# Designing a minibinder around a tryptophan loop

One tryptophan, sitting in a loop just past a short helix, touched four side chains of our starting binder. It belongs to today's target, a pyridoxamine 5'-phosphate oxidase-related FMN-binding protein from Herpetosiphonaceae.

Here is the target: MMRILAPAEALALLDELSVLRIAGFDQARSASYAVPLAFVRRDQCLLIAIRATGRLAQLLQQQPQGWCIEADQINPDWTFRSVVAQASAQPLADPHIALVALAERYGRNWPQWRPNAPIQAFSLELAAIQGRHKS

And here is the 93-residue starting minibinder: MSKEASRRLSARFREASKPNEEVSIEEKNEILKEFIAVIKEFKIKHNVAFMLILIFLLILPSPEDKKEGLEIVRENTDFTDSDIKELEEILSQ

The two are predicted to dock like this:
Amino acid sequence: MMRILAPAEALALLDELSVLRIAGFDQARSASYAVPLAFVRRDQCLLIAIRATGRLAQLLQQQPQGWCIEADQINPDWTFRSVVAQASAQPLADPHIALVALAERYGRNWPQWRPNAPIQAFSLELAAIQGRHKS
Amino acid sequence: MSKEASRRLSARFREASKPNEEVSIEEKNEILKEFIAVIKEFKIKHNVAFMLILIFLLILPSPEDKKEGLEIVRENTDFTDSDIKELEEILSQ
């Protein structure tokens, strides 16, 4: 049975999903861009911390609008939960808030953290959130 | 973790990340001890504590400072020799 989630339910579902993808259009390369992200939700925003010199950080600074996020959990029996939203990026003034939050959520499994690489933190403000649950 | 623990940890990260001209290495070592004390006070899980301490050690400016910080970790936590060796390997990358 398929159900469309209320926006508040969809936001809360993000706390239960560990794999996020962010997608957008790379204007300089005239190509789609999509990568996975670790994240922590705070209200209607997602906190992220990524390599300051990486492509995503450059794109979020140059093109803060027009991003899409997606997260899901799909089971072998084809039941699933998924969330899609529009996202816009804003640099965090204090990146340490994001670092602590991400370390708490992922611990040693934090997939995007790299030693000796400077990080940049962003808040992704979500809009037009859509959640689905097939049970 | 509680909001109180998060605020105390992030504040100490922020202070320790300042240039040596503002916050001396000796002060950063004391901040590290305080950081570890917050981890203990709030009983932060080992997996999270390891990552938080690793991130703190990485913001220390020199290899010598990182090594001194690692000794502070050895003296002030219940991390095993295996944990300390893993931290050392990551810090040397």

Every structure and outcome you will meet was computed and compared by prediction, with nothing measured. Each candidate made one or two swaps in the current lead, the best design up to that point. Swaps always refer to the binder.

## The central patch and its rim

We began with M51H. On binder helix 3, M51 lay against target A103, G107, W110 and W113. Our calculations indicated that the swap strongly disfavored complex formation. The binder could not be placed reliably, so there were no new contacts to read. Presumably a polar ring was a poor substitute for a flexible, greasy chain between tryptophans. Methionine stayed.

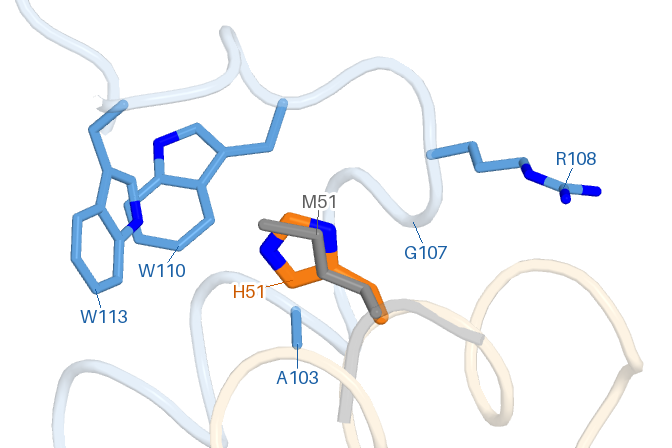
M51H is shown with the old side chain in gray, the new one in orange, and target A103, G107, R108, W110 and W113 in blue. Here and below, any dashes link polar atoms that lie close in one sampled model; the description keeps to bonds found in a majority of the models.

Next came S6Y on helix 1, where serine only grazed target V100 and E104. The substitution was predicted to be neutral for affinity. Tyrosine hydrogen-bonded to the target's I97 backbone and rested on I97, V100 and A101, while binder S17 settled against target H96. The contacts did not explain why this bought nothing, and the swap was set aside.

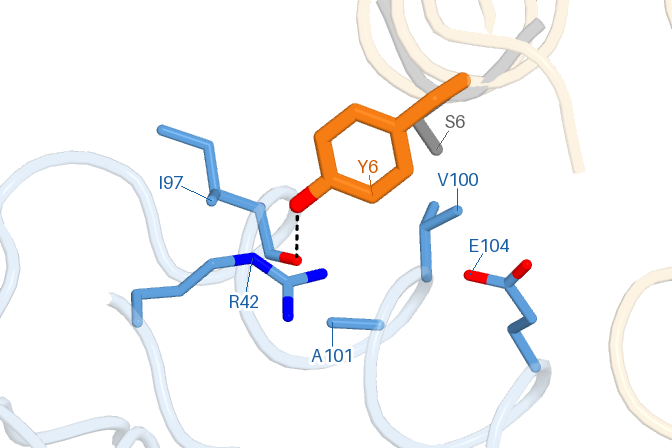
S6Y is shown beside target I97, V100, A101 and E104.

R14V+L58V changed two helices at once. R14, on helix 1, formed a salt bridge with target D94, and L58, on helix 3, leaned on target W113 and P115. The computed effect on binding was unfavorable. V14 hardly reached D94, and V58 retained only P115. Losing the charge pair may have mattered, but we could not divide the blame. Neither swap was kept.

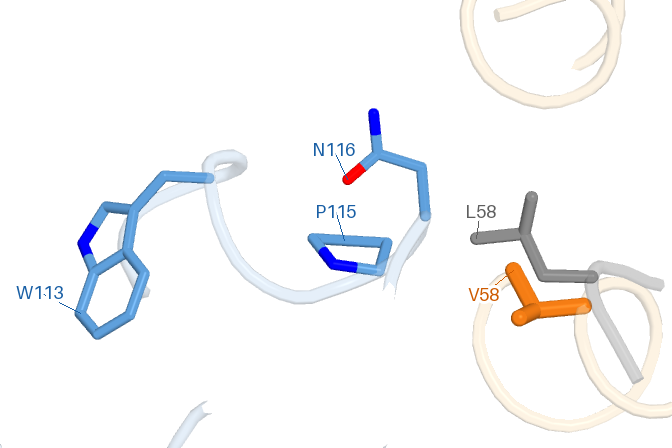
L58V is shown with target W113, P115 and N116.

H46D replaced a helix 3 histidine that just brushed target R108. This swap improved predicted affinity and gave us a new current lead. Aspartate made no lasting target contact, but its binder neighbor N47 gained a backbone-to-backbone hydrogen bond with R108. The benefit may have been indirect: aspartate often stabilizes the start of a helix, and its charge would suit a nearby arginine.

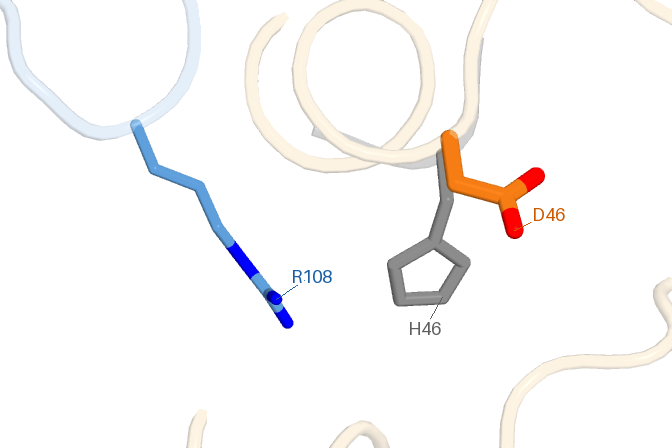
H46D is shown near target R108.

## The histidine face and the loop edges

With D46 in place, we turned to S10F on helix 1, where serine sat against target H96. The predicted outcome was a large loss of affinity. Phenylalanine touched target D94, H96 and I97, and contacts shifted elsewhere. Some were gained, but binder M1, R14 and M51 lost packing with target V100, D94 and A103, respectively. The ring was probably too bulky for this close approach, and it was dropped.

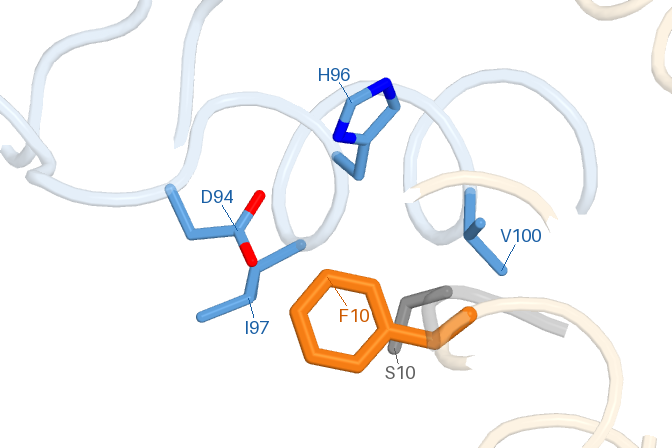
S10F is shown with target D94, H96, I97 and V100.

K66T altered a helix 4 lysine that had only glancing contact with target N116. With this swap, modelled affinity slipped. Threonine had no stable target partner, and binder R14 lost its packing against target D94. The local contacts offered little explanation. We kept lysine.

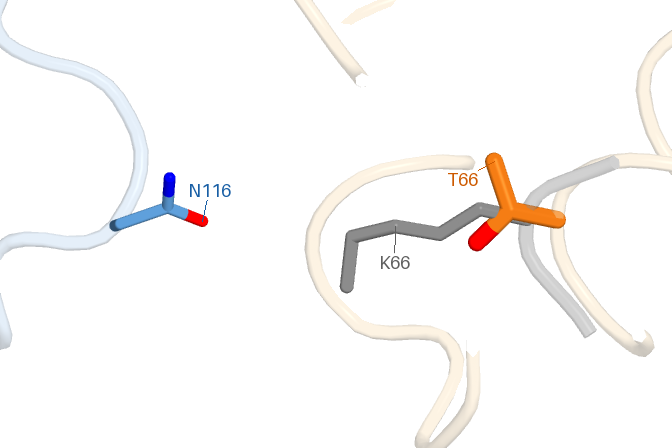
K66T is shown near target N116.

N47Q lengthened a helix 3 residue that lay against target R108 and shared a backbone hydrogen bond with it. The calculations indicated that complex formation was strongly disfavored. Glutamine still touched R108, but the bond disappeared, as did binder R14's packing on target D94. The extra methylene may have spoiled a close fit to the loop, so asparagine remained.

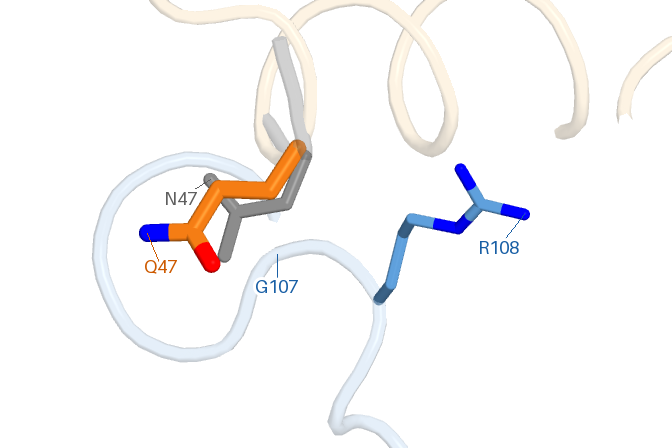
N47Q is shown with target G107 and R108.

Back on helix 1, S17N changed a serine that scarcely met target H96 in the current lead. The substitution reduced predicted affinity. Asparagine both hydrogen-bonded to H96 and pressed against it, while binder N47 lost its backbone bond to target R108. Perhaps the local gain came at the expense of the overall fit. It was not carried forward.

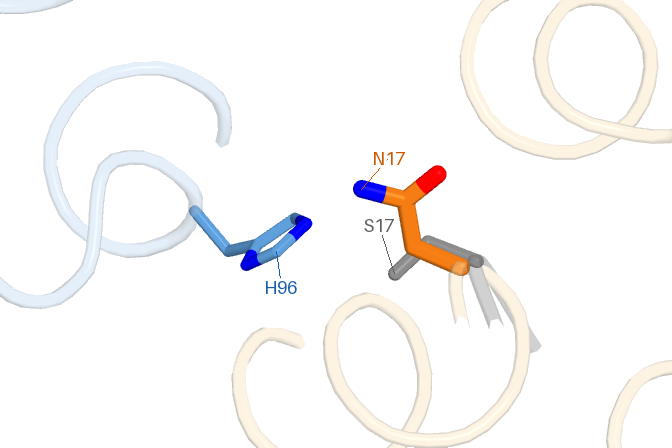
S17N is shown beside target H96.

S10T+F13L involved the same helix, where S10 touched target H96 and F13 covered H96 and V100. The computed effect on binding was favorable, and both swaps joined the current lead. T10 reached H96 and I97, while L13 kept only H96. On helix 3, N47 gained a hydrogen bond to the target's R108 backbone, L54 met target W113, and I55 met target L99. The pair may have let both helices seat better, though neither swap could be credited alone.

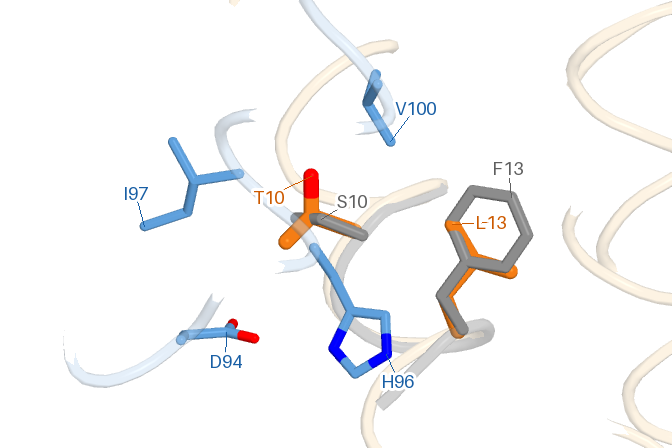
S10T+F13L is shown with target D94, H96, I97 and V100.

## Along the tryptophan loop

L52V+L58K replaced two helix 3 leucines, the first resting on target V100 and A103, the second on target W113 and P115. The pair left predicted affinity about as it was. V52 only skimmed A103. K58 gave up W113 but stayed on P115, hydrogen-bonding to its backbone and to target N116. New polar bonds may have offset lost packing. The current lead stood.

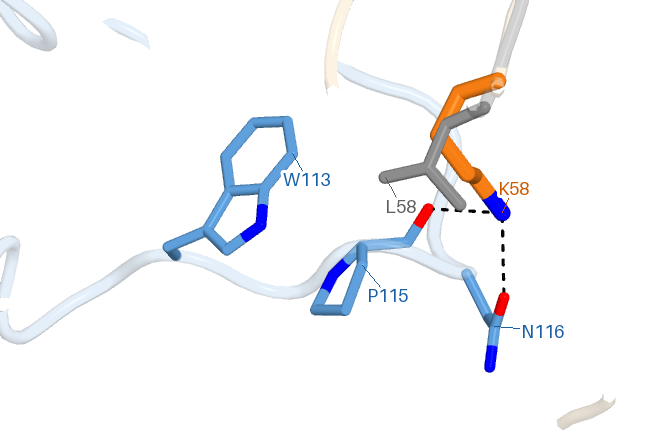
L58K is shown with target W113, P115 and N116.

M51Y brought us back to the methionine nestled among target A103, G107, W110 and W113. The prediction was a loss of affinity. Tyrosine held the first three partners but missed W113. Binder L54 also left W113, binder I90 left target P115, and binder N47 lost a hydrogen bond to target R108. Taken with the histidine result, this suggested that a rigid ring fitted less well than pliable methionine, which we retained.

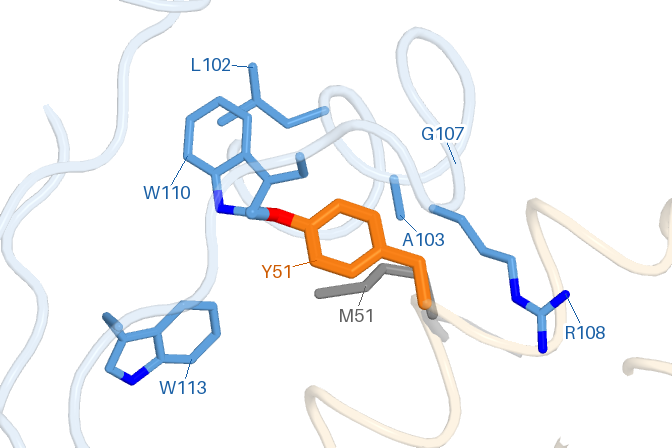
M51Y is shown among target A103, G107, R108, W110 and W113.

F50Y+D83P changed two partners of target R108: F50 on helix 3 lay against it, and D83 on helix 5 formed a salt bridge with it. With these swaps, modelled affinity was roughly preserved. Y50 maintained the packing, P83 made no persistent contact, and binder L54 lost target W113. That salt bridge seemed dispensable, at least alongside tyrosine. Neither swap was adopted.

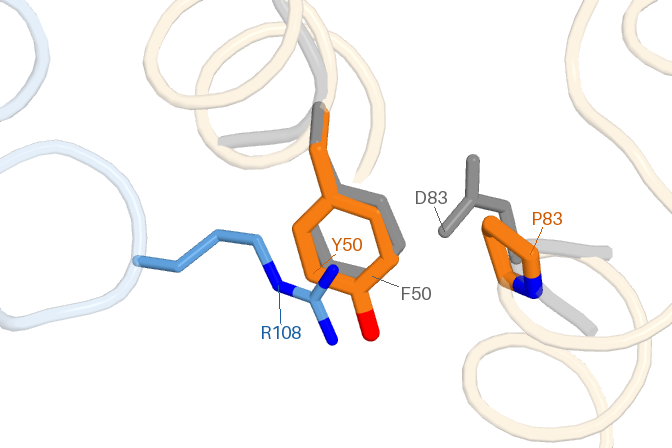
F50Y+D83P is shown around target R108.

Then came L58D, again at the leucine touching target W113 and P115. Our calculations indicated that it favored complex formation, and this candidate became the current lead. Aspartate kept both contacts and added a hydrogen bond to the target's N116 backbone, while binder R14 picked up target H96. A short carboxylate could plausibly accept a bond from the loop backbone while staying against W113, a contact that valine and lysine had both lost.

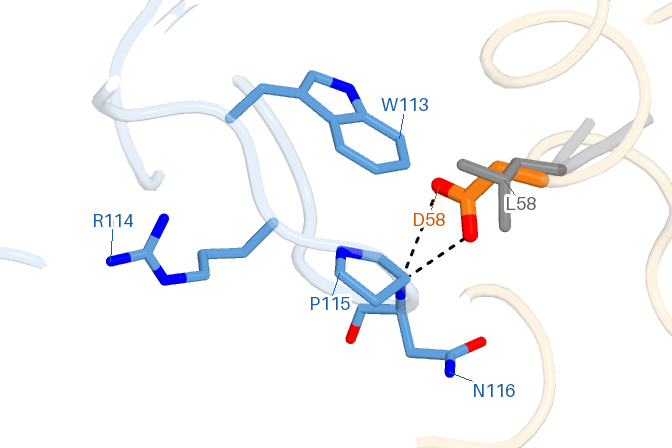
L58D is shown with target W113, R114, P115 and N116.

## The flanks of the central patch

V48A trimmed a helix 3 valine that rested on target E104. The substitution was neutral for predicted affinity. Alanine still reached E104, so a methyl group was apparently enough. Binder N47 lost its backbone-to-backbone bond with target R108, a warning against explaining earlier outcomes by that bond alone. Valine stayed.

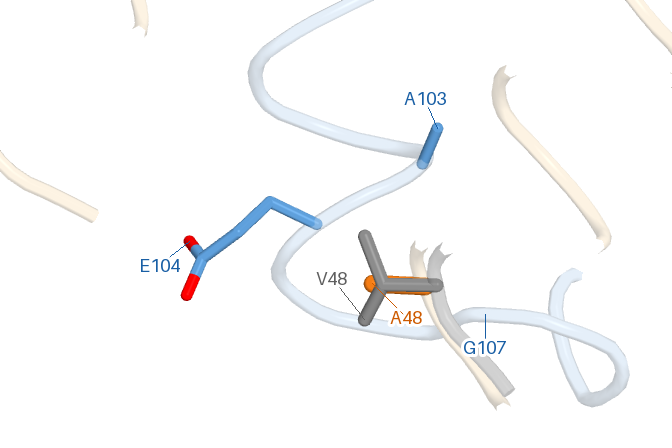
V48A is shown with target A103, E104 and G107.

On helix 5, L91F replaced a leucine whose backbone hydrogen-bonded to target N116. The computed effect on binding was essentially null. Phenylalanine lost that bond and only grazed target P115, and binder R14 came away from target H96. These contacts probably contributed little. The current lead was unchanged.

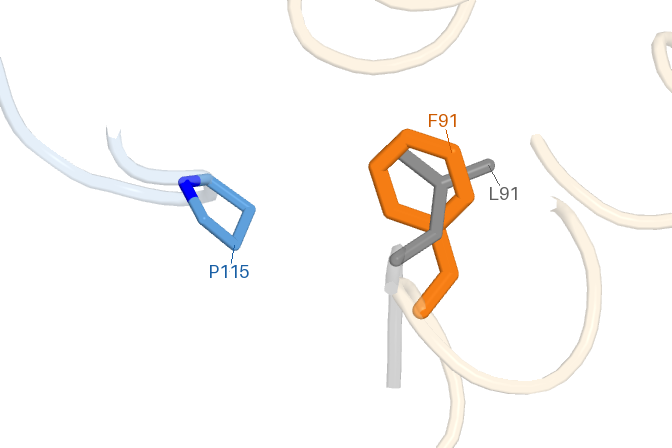
L91F is shown near target P115.

L54A shortened a helix 3 leucine lying against target W113. It left expected affinity much as before. Alanine hardly reached the tryptophan, but binder M51 and D58 may have covered the ring well enough. The swap was not taken up.

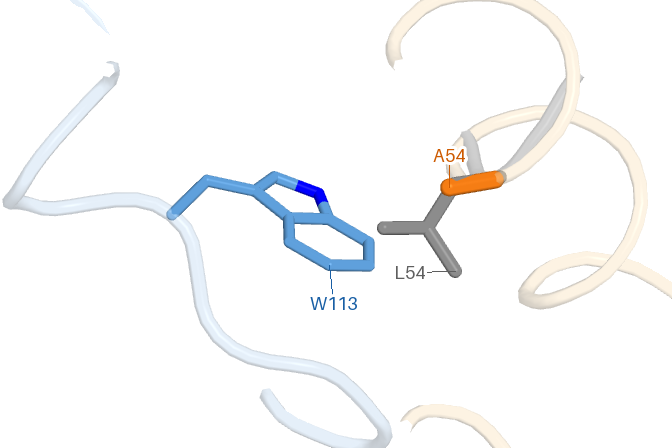
L54A is shown beside target W113.

T10A+I55L paired a helix 1 position touching target H96 and I97 with a helix 3 position touching target L99. With both swaps made, predicted affinity held about steady. A10 kept both partners, and L55 added target W110 and W113 to L99. Either both changes were tolerated or their effects cancelled. Neither was carried forward.

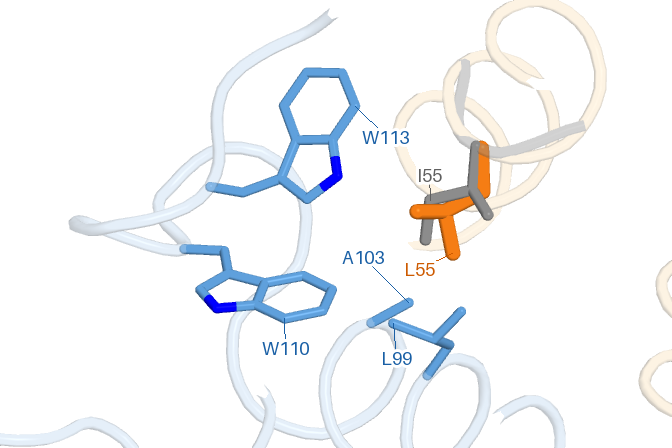
I55L is shown with target L99, A103, W110 and W113.

## The whole interface

The best design overall carried S10T+F13L+H46D+L58D. It ranked far above the start in predicted binding, and its interface was modelled with confidence.

Here is its sequence: MSKEASRRLTARLREASKPNEEVSIEEKNEILKEFIAVIKEFKIKDNVAFMLILIFLDILPSPEDKKEGLEIVRENTDFTDSDIKELEEILSQ

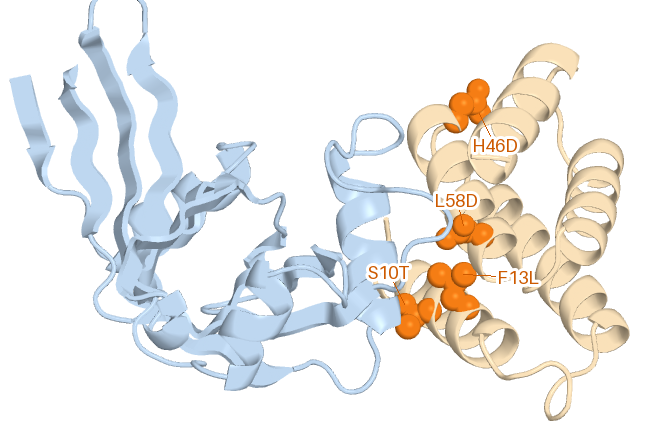
The final complex is shown with the target in pale blue, the binder in pale orange, and side chains that differ from the start as orange spheres.

So what did this target want? At the center, the predictions favored a flexible, nonpolar methionine at binder position 51, against target W110 and W113. On either side they favored short polar residues able to bond to the target's loop backbone: asparagine at 47 for R108, and aspartate at 58 for N116. Aspartate was also preferred at 46, despite having no steady contact.

On helix 1, the predictions favored a small residue at 10 facing target H96 and I97, with threonine there and leucine at 13 succeeding as a pair. Keeping arginine at 14 opposite target D94 looked prudent, although it was never changed alone. Binder positions 6, 48, 54 and 91 tolerated the swaps tried.

The predictions argued against histidine or tyrosine at 51, a bulky ring at 10, glutamine at 47, asparagine at 17 and threonine at 66. Extra contacts alone did not reliably improve predicted binding, which seemed to depend more on side chains sized to let helices 1 and 3 sit against the target together.